Researcher: This site mixes two kinds of chemistry. A strip of phenylalanines wants greasy or aromatic cover, while acidic residues to one side and lysines nearby want charge or hydrogen bonds. A binder has to satisfy both without putting like charges together. The target is a bacterial Rieske (2Fe-2S) protein, or perhaps one domain of it, from a family known for electron transfer.

Target: MNDDWHFAIDADEVDDEDVMPVELNGEEIAVYRVDDFFFATSDKCTHGDAYLSEGIVVGTVIECPLHQGRFCLKTGKALSAPVSAPIKTFDVKLDDGKVYVRLPRGDEE

The starting binder is a nanobody, numbered straight along its chain rather than by an antibody scheme.

Starting nanobody: QVQLQESGGGLVQAGSSLRLACAATGSSVRIYDMGWYRQAPGKQRGMVAIIEDDGELKYADSVKGRFTISRDNAKNTVYLQMNSLKPEDTATYYCHADRNFTNDYSDEPNHYWGQGTQVTVSS

Here is the predicted structure of the unmutated complex.
Amino acid sequence: MNDDWHFAIDADEVDDEDVMPVELNGEEIAVYRVDDFFFATSDKCTHGDAYLSEGIVVGTVIECPLHQGRFCLKTGKALSAPVSAPIKTFDVKLDDGKVYVRLPRGDEE
Amino acid sequence: QVQLQESGGGLVQAGSSLRLACAATGSSVRIYDMGWYRQAPGKQRGMVAIIEDDGELKYADSVKGRFTISRDNAKNTVYLQMNSLKPEDTATYYCHADRNFTNDYSDEPNHYWGQGTQVTVSS
Repeated sequence: MNDDWHFAIDADEVDDEDVMPVELNGEEIAVYRVDDFFFATSDKCTHGDAYLSEGIVVGTVIECPLHQGRFCLKTGKALSAPVSAPIKTFDVKLDDGKVYVRLPRGDEE
Repeated sequence: QVQLQESGGGLVQAGSSLRLACAATGSSVRIYDMGWYRQAPGKQRGMVAIIEDDGELKYADSVKGRFTISRDNAKNTVYLQMNSLKPEDTATYYCHADRNFTNDYSDEPNHYWGQGTQVTVSS
């Protein structure tokens, strides 16, 4: 039995076009809200020692506070220099006003 | 929910310009990839232009250099500027909105179509 969905944060704690950090099973995760939709990524920027939850959300784009690297919230795709590697994304769902994040099964390579 | 309404079509002579508009109501479309598609009688509906929510633009080869898609999220509206029109541009033009993702908690469709506006280009 493996439960992939973890409660992350109440939906009303994330303002529109904003982001909140959470930690789930040792994973540092950023949870975003754009309109009535939620997204989740790794909170650690792929290019440096910075947190995306301290950055700026514009539409479905998160701008890292260090060097203004930009990522797509939908796909994790790196959109501008200096970042080139994608950020990890996680599935989300909303149930009874609570945002859940799906963590991958814990196989390491 | 999103409703899309196209306007700006009509009958024009070859070489003329038209500007189509697609007004969205019900909800903001800022997270949607917005696009224009066209269909002539007896043909399949084909992509004309897409403007992604991140600003990336895509055009069909047949319209590159002549058509320009743009969006104004403050007006919840997408435009298609059509220059140097040719008879082969004659078609019904449809506005399309696509989220490009699915949420488990949402009943809303991932995409929406407008009802279309006719563009007829005479030689």

How should the answers be read?

Modeller: As predictions. Both the structures and the effects of the edits were computed from modelled interfaces; no experiment measured them. The target's aromatic strip is F37, F38 and F39, its acids include D16, E17, D35 and D36, and its lysines are K74 and K93.

Researcher: Begin in the binder's CDR1. Is the effect of I31L on affinity positive, negative or null?

Modeller: Negative, by prediction, so the parent sequence stands. In the parent, I31 packs against target V34, F37 and T60, and its backbone hydrogen-bonds to K74. With leucine, the model finds no dependable placement. The two side chains match in size and greasiness, so the inference is that the branching shape matters here.

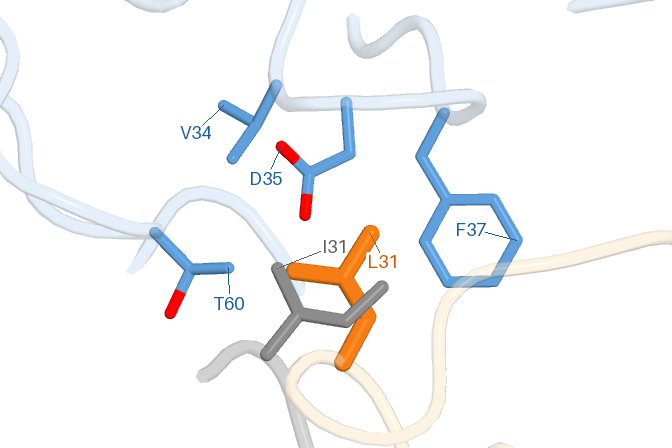
Binder edit I31L, with the old side chain in gray, the new one in orange and target residues V34, D35, F37 and T60 in blue. These views use one predicted model apiece and draw its polar contacts as dashes; the discussion ignores those that don't recur across predictions.

Researcher: Now two edits in CDR3, N103S+Y105D. Does the variant lose or gain affinity relative to the parent sequence?

Modeller: It is predicted to lose affinity, and neither edit is kept. N103 packs on target F37. Y105 hydrogen-bonds to the backbone of D36 and lies against K93 and L94. The edited loop has no reliable modelled position. Y105D trades a broad ring for a small acid close to acidic D36, a plausible cause, but the pair can't be separated.

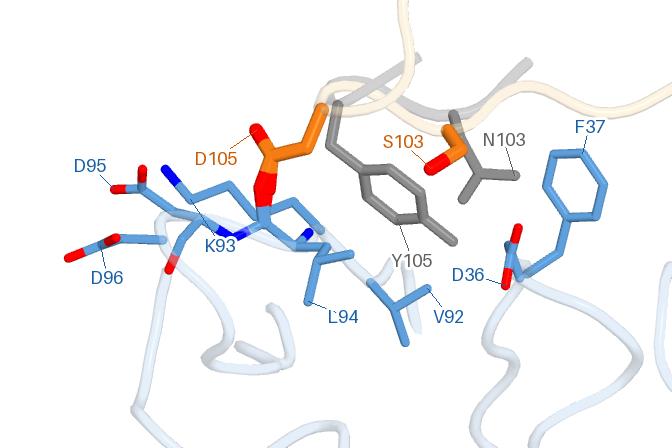
Binder edits N103S and Y105D near target residues D36, F37, V92, K93, L94, D95 and D96.

Researcher: L57A sits in CDR2. Is that variant a stronger binder than the parent sequence?

Modeller: Yes, stronger by prediction, and L57A is carried forward. Neither the leucine nor the alanine has a steady contact with the target. The differences are in CDR3: T102 pairs backbone to backbone with K74, and N103 hydrogen-bonds to T89 and packs on F90, while Y105 loses D36 and L94. The contacts don't show how a trimmed side chain at 57 would cause this.

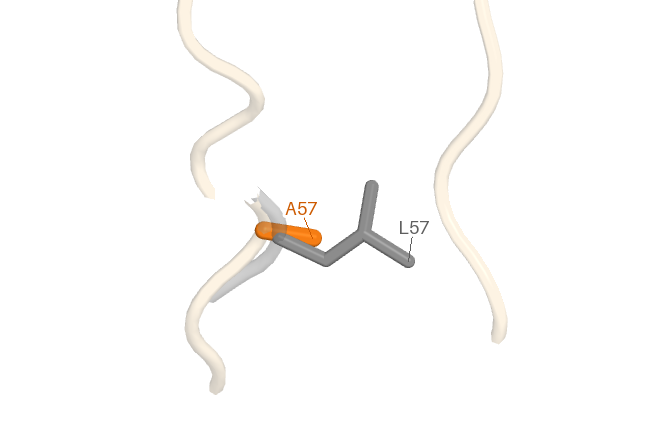
Binder edit L57A, with no target residue close enough to be drawn.

Researcher: Real talk, is I31L+R99N, in CDR1 and CDR3, bad news for binding?

Modeller: Yes, predicted binding suffers, and the parent stays with I31 and R99. L31 still packs on V34, F37 and T60, but the backbone hydrogen bond to K74 is gone. N99 still touches F37, as R99 did. Elsewhere, S27 gains a hydrogen bond to D36 and Y32 packs on F37, yet R30 loses its salt bridge to D16, D33 loses one to K74, and D53 loses its hydrogen bond to T60. The lost charge pairs probably outweigh the gains.

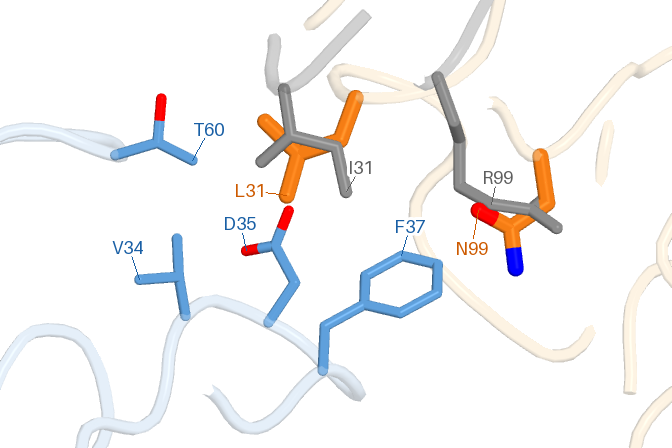
Binder edits I31L and R99N near target residues V34, D35, F37 and T60.

Researcher: Back to the CDR3 tip with D104E+Y105V. Positive, negative or null for affinity?

Modeller: Positive, by prediction, and both edits join the parent sequence. D104 had no steady contact. E104 packs on F37 and V92, and its side chain hydrogen-bonds to the backbone of F38. Y105 had held the backbone of F38 and packed on V92 and K93; V105 packs on W5 and D91 and pairs backbone to backbone with V92. The longer acid may simply reach what the shorter one couldn't, though the edits were modelled only together.

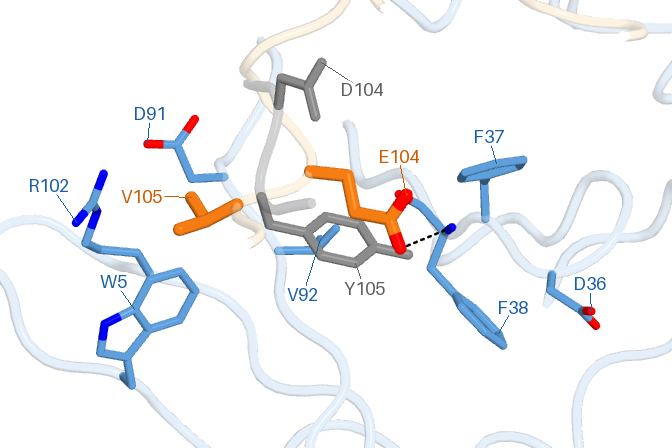
Binder edits D104E and Y105V near target residues W5, D36, F37, F38, D91, V92 and R102.

Researcher: Same two positions, different chemistry: E104I+V105N. Does this variant lose or gain affinity?

Modeller: It loses a great deal of predicted affinity, so E104 and V105 stay. I104 gives up the hydrogen bond to the backbone of F38 and only grazes F38, D91 and V92. N105 loses the packing on W5 and the backbone pairing with V92. The likely reason is swapped polarity, with a greasy group where a polar one was bonded and a polar one where a greasy one was packed.

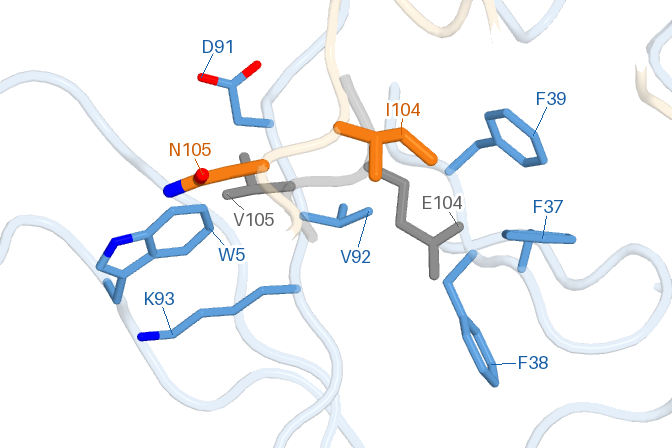
Binder edits E104I and V105N near target residues W5, F37, F38, F39, D91, V92 and K93.

Researcher: Take I31T+D53L, joining CDR1 and CDR2. Is it a stronger binder than the parent sequence?

Modeller: No, it is predicted to be far weaker, and the parent is unchanged. I31 now packs on F37, F39 and T60 and keeps its backbone bond to K74. D53 hydrogen-bonds to T60 and forms a salt bridge with K74. Neither replacement gets a trustworthy position. Leucine can't pair with K74's charge, which probably contributes, but the share of each edit is unknown.

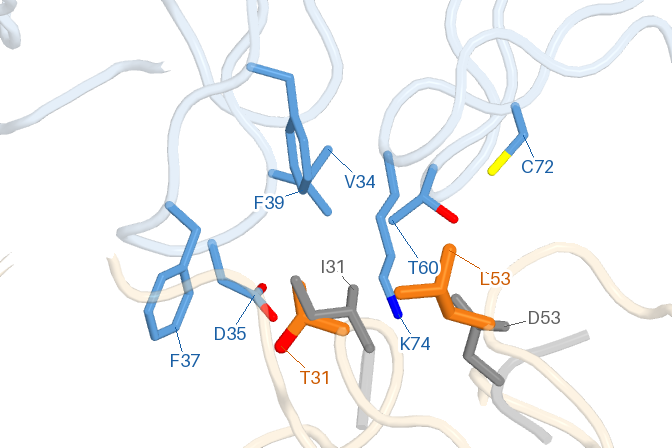
Binder edits I31T and D53L near target residues V34, D35, F37, F39, T60, C72 and K74.

Researcher: F101M, in CDR3, replaces an aromatic ring with a flexible chain. Bad news for binding?

Modeller: Yes, very bad news in the predictions, and F101 remains. Its ring packs on F37, F39 and K74, while the model can't place M101 with any certainty. Methionine is greasy too, so the loss suggests that this spot values a flat aromatic ring.

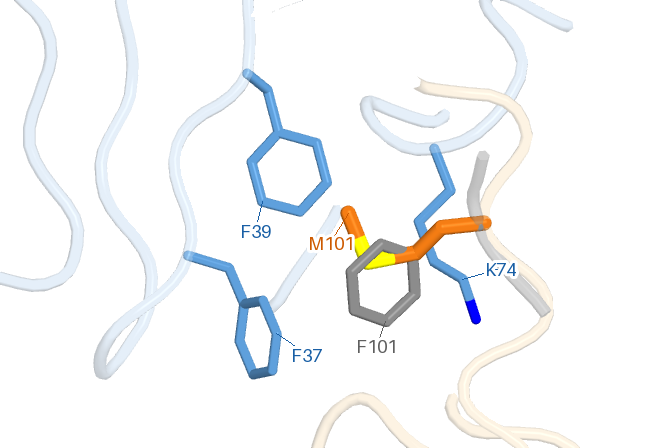
Binder edit F101M near target residues F37, F39 and K74.

Researcher: What about D33L in CDR1: positive, negative or null?

Modeller: Strongly negative, by prediction, so D33 is kept. The aspartate makes only slight contact with K74, and the leucine variant has no dependable pose. Losing a negative charge near a lysine may hurt, but so slight a contact doesn't account for so large a drop.

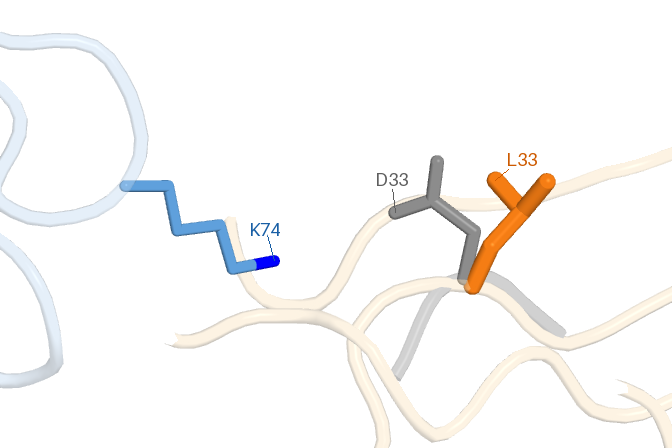
Binder edit D33L, laid onto the earlier design's pose, near target residue K74.

Researcher: Next, I31F+D53Y, which puts a ring at each position. Does the variant lose or gain affinity?

Modeller: It loses much of its predicted affinity, and the parent keeps I31 and D53. The contacts at stake are I31's packing on F37, F39 and T60, and D53's links to T60 and K74. Neither ring settles into a believable position. Both are bulkier than what they replace, and Y53 lacks the acid's charge; either could be the cause.

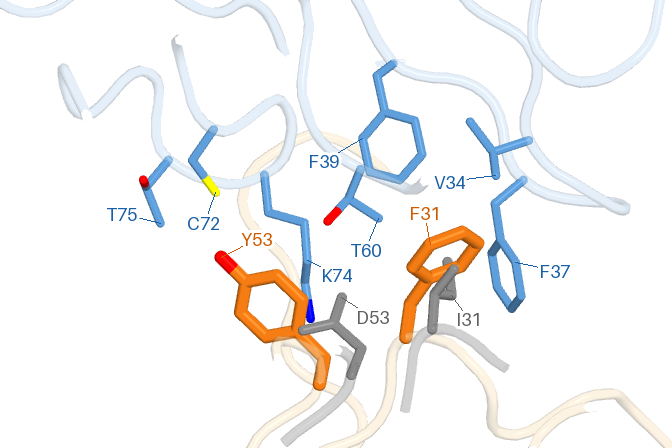
Binder edits I31F and D53Y near target residues V34, F37, F39, T60, C72, K74 and T75.

Researcher: S28T+R30D, both in CDR1. A stronger binder than the parent sequence?

Modeller: No, much weaker by prediction, and neither edit is adopted. S28 hydrogen-bonds to D35 and packs on it, while R30 forms salt bridges with D16, E17 and D35. With the edits, the modelled placement is unreliable. R30D sets an acid before three acids, so repulsion is the likely problem, though S28T isn't tested separately.

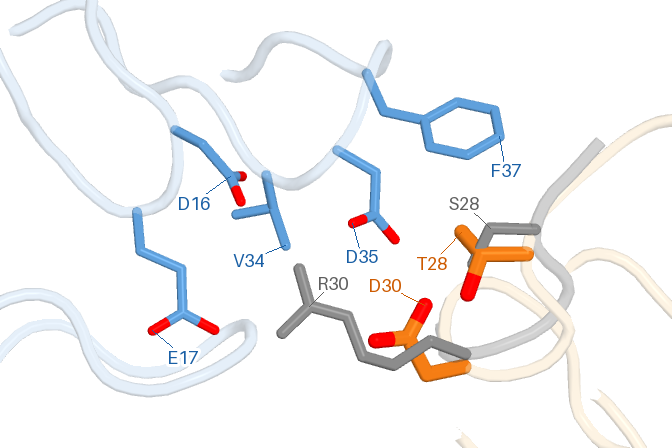
Binder edits S28T and R30D, laid onto the earlier design's pose, near target residues D16, E17, V34, D35 and F37.

Researcher: D33G removes the CDR1 side chain at 33 altogether. Is that bad news?

Modeller: Yes, predicted binding falls sharply, and D33 stays. Its touch on K74 is slight, and the glycine variant can't be placed with confidence. Glycine removes the charge and also loosens the backbone, so either may matter; the contacts alone don't explain the size of the loss.

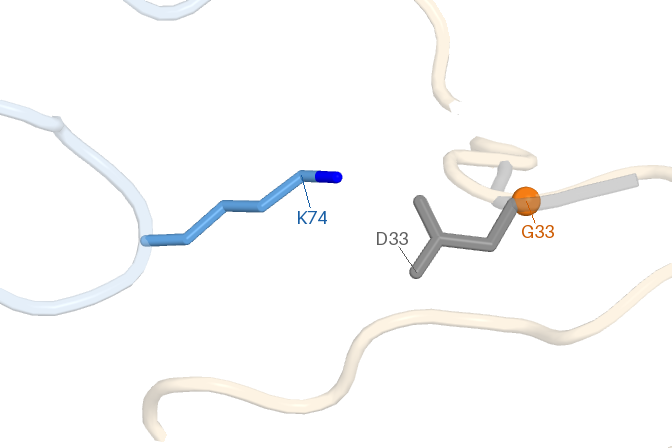
Binder edit D33G, laid onto the earlier design's pose, near target residue K74.

Researcher: R99L, at the start of CDR3. What effect on affinity?

Modeller: Negative, and large, by prediction; R99 is retained. The arginine only brushes F37, and the leucine variant yields no firm pose. A greasy residue beside a phenylalanine sounds reasonable, so the recorded contacts leave this result unexplained.

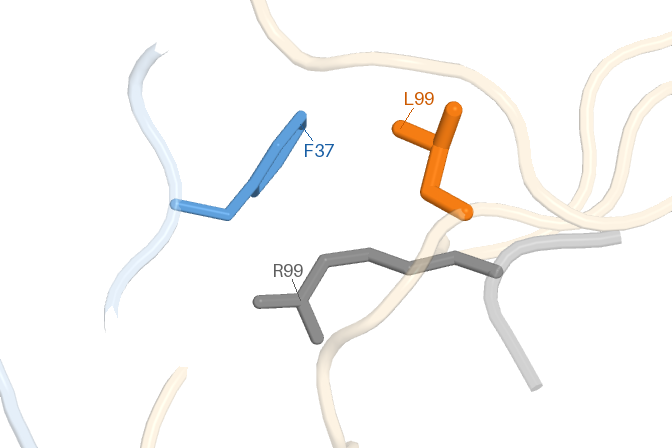
Binder edit R99L, laid onto the earlier design's pose, near target residue F37.

Researcher: F101W keeps a ring in CDR3 but enlarges it. Does the variant lose or gain affinity relative to the parent sequence?

Modeller: It gains affinity, by prediction, and W101 enters the parent sequence. The partners are the same before and after: F37, F39 and K74. The inference is that tryptophan's larger aromatic surface covers them better.

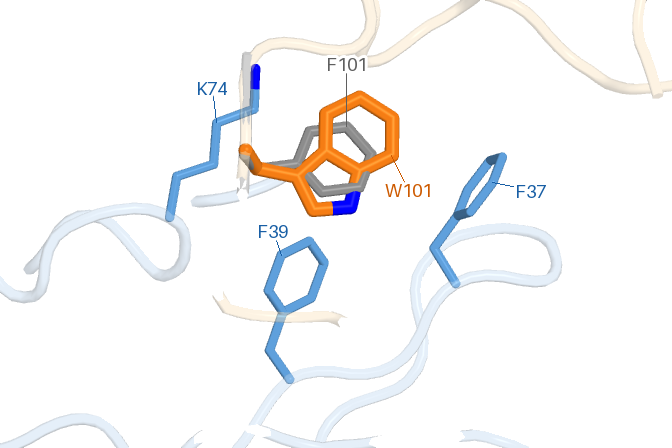
Binder edit F101W near target residues F37, F39 and K74.

Researcher: S27D+R30Y in CDR1. Stronger than the parent sequence?

Modeller: No, far weaker in the predictions, so both original residues stay. S27 barely reaches F37, but R30 holds salt bridges to D16, E17 and D35 and packs on E17. The model has no secure placement for the pair. R30Y removes the positive charge that the acids pair with, and S27D adds a negative one, so lost charge balance is the probable reason.

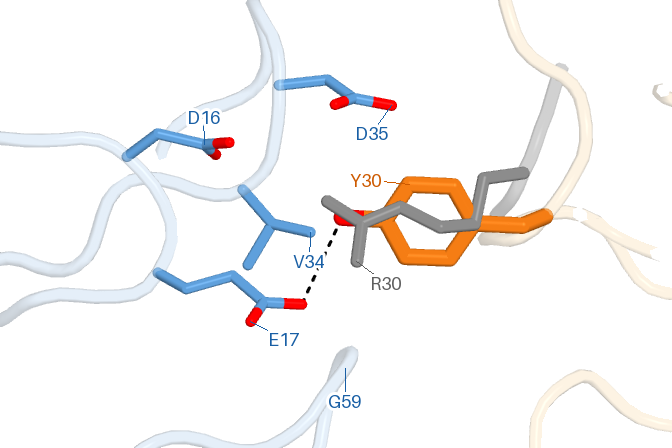
Binder edit R30Y near target residues D16, E17, V34, D35 and G59.

Researcher: And S28Y+N103L, one edit in CDR1 and one in CDR3. Bad news for binding?

Modeller: Yes, predicted binding drops steeply, and neither is kept. S28 bonds to D35. N103 packs on F39 and K74, its side chain hydrogen-bonds to the backbones of L73 and K74, and its own backbone pairs with V92. The edited version has no convincing pose. Leucine can't make N103's side-chain hydrogen bonds, a likely factor, but S28Y may be one as well.

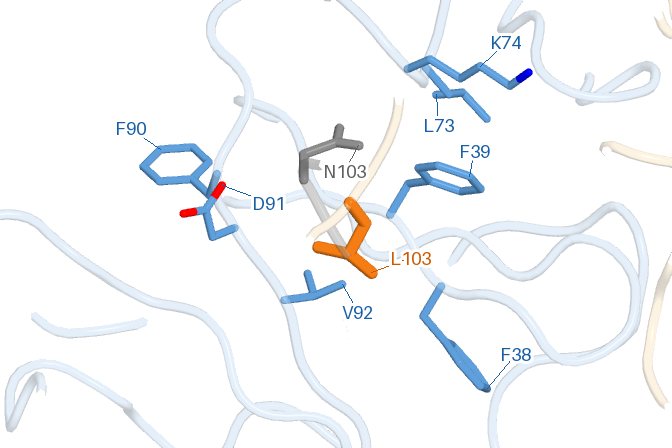
Binder edit N103L, laid onto the earlier design's pose, near target residues F38, F39, L73, K74, F90, D91 and V92.

Researcher: Another pair in CDR3, N103W+E108K. Positive, negative or null?

Modeller: Strongly negative, by prediction; N103 and E108 remain. W103 still packs on K74 and pairs with V92 through the backbone, but the side-chain bonds to the backbones of L73 and K74 are lost. E108 scarcely touched F37, and K108 has no steady contact. R30 gains packing on D35 and R99 on F37, while I31 loses F39, N100 loses K74, and E104 loses the backbone of F38. Lost hydrogen bonding is the likeliest reason, without assigning it to one edit.

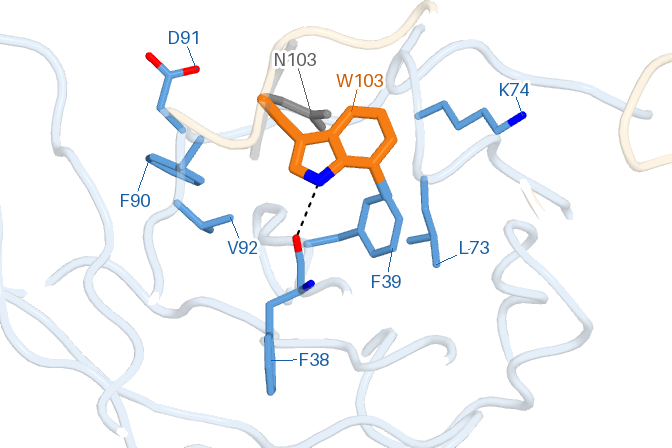
Binder edit N103W near target residues F38, F39, L73, K74, F90, D91 and V92.

Researcher: Y32F+D53E makes a small change in each of CDR1 and CDR2. Does the variant lose or gain affinity?

Modeller: It gains predicted affinity, and both edits are carried forward. F32 packs on F37 just as Y32 did. E53 keeps D53's hydrogen bond to T60 and salt bridge to K74, and adds packing on T60 and a hydrogen bond to its backbone. The longer acid's extra reach probably helps, though Y32F could also contribute.

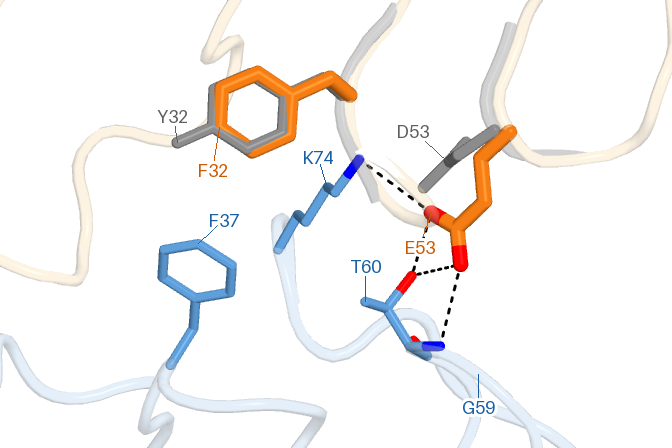
Binder edits Y32F and D53E near target residues F37, G59, T60 and K74.

Researcher: N100R, in CDR3, brings in a positive charge. A stronger binder than the parent sequence?

Modeller: No, far weaker by prediction, so N100 stays. It hydrogen-bonds to K74, whereas R100 has no steady contact. N103 gains a bond to T89, but R30 loses its salt bridge to D16 and its packing on E17, and W101 loses F37. Repulsion between arginine and K74 is the likely trigger.

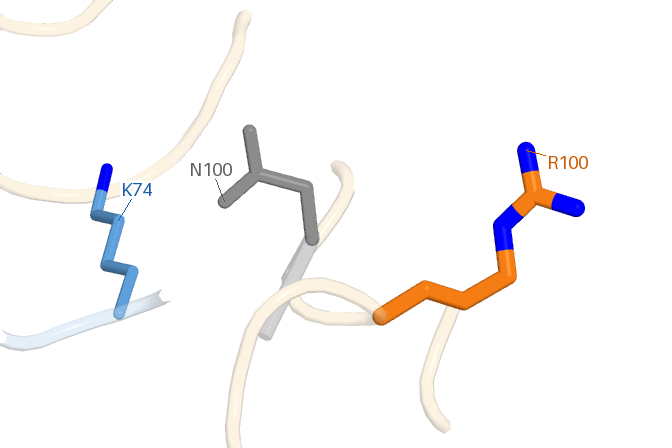
Binder edit N100R near target residue K74.

Researcher: Which sequence comes out best overall?

Modeller: The parent sequence as it now stands, with Y32F, D53E, L57A, F101W, D104E and Y105V. It is predicted to be far better than the starting nanobody, with a confidently modelled interface.

Best predicted nanobody: QVQLQESGGGLVQAGSSLRLACAATGSSVRIFDMGWYRQAPGKQRGMVAIIEEDGEAKYADSVKGRFTISRDNAKNTVYLQMNSLKPEDTATYYCHADRNWTNEVSDEPNHYWGQGTQVTVSS

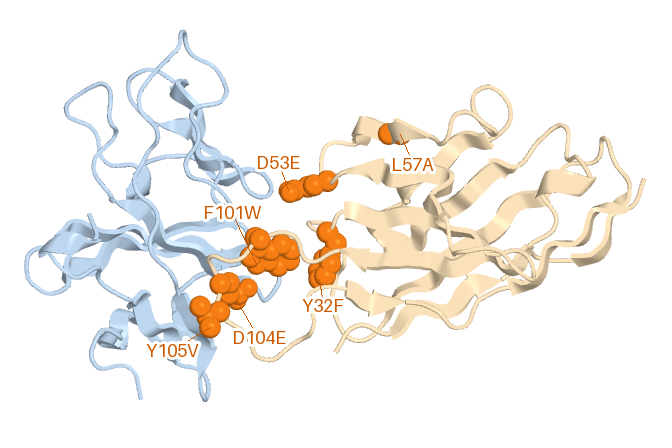
The whole final complex, with the target in pale blue, the binder in pale orange and the side chains that differ from the start as orange spheres.

Researcher: So what does this target want from a binder?

Modeller: The predictions favor an aromatic centre framed by matched charges. At 101, a broad ring covers F37, F39 and K74: tryptophan does better than phenylalanine, and methionine does badly. At 31, isoleucine is the safe choice, since leucine alone is worse and threonine and phenylalanine fail in pairs.

Charge has to follow the target. Arginine at 30 suits D16, E17 and D35, although both replacements came with a second edit. An acid at 53 suits T60 and K74, with glutamate's reach apparently useful. N100 should stay neutral and polar beside K74, not become arginine.

At the CDR3 tip, N103 and E104 supply side-chain hydrogen bonds to the target's backbone, and V105 packs on W5. That advice is softer, because those positions changed only in pairs. D33 and R99 are best left alone even though their contacts are slight, and L57A shows that a position without contacts can still matter. Above all, avoid acids facing the acidic cluster, added positive charge at K74, and greasy side chains where a hydrogen bond is already made.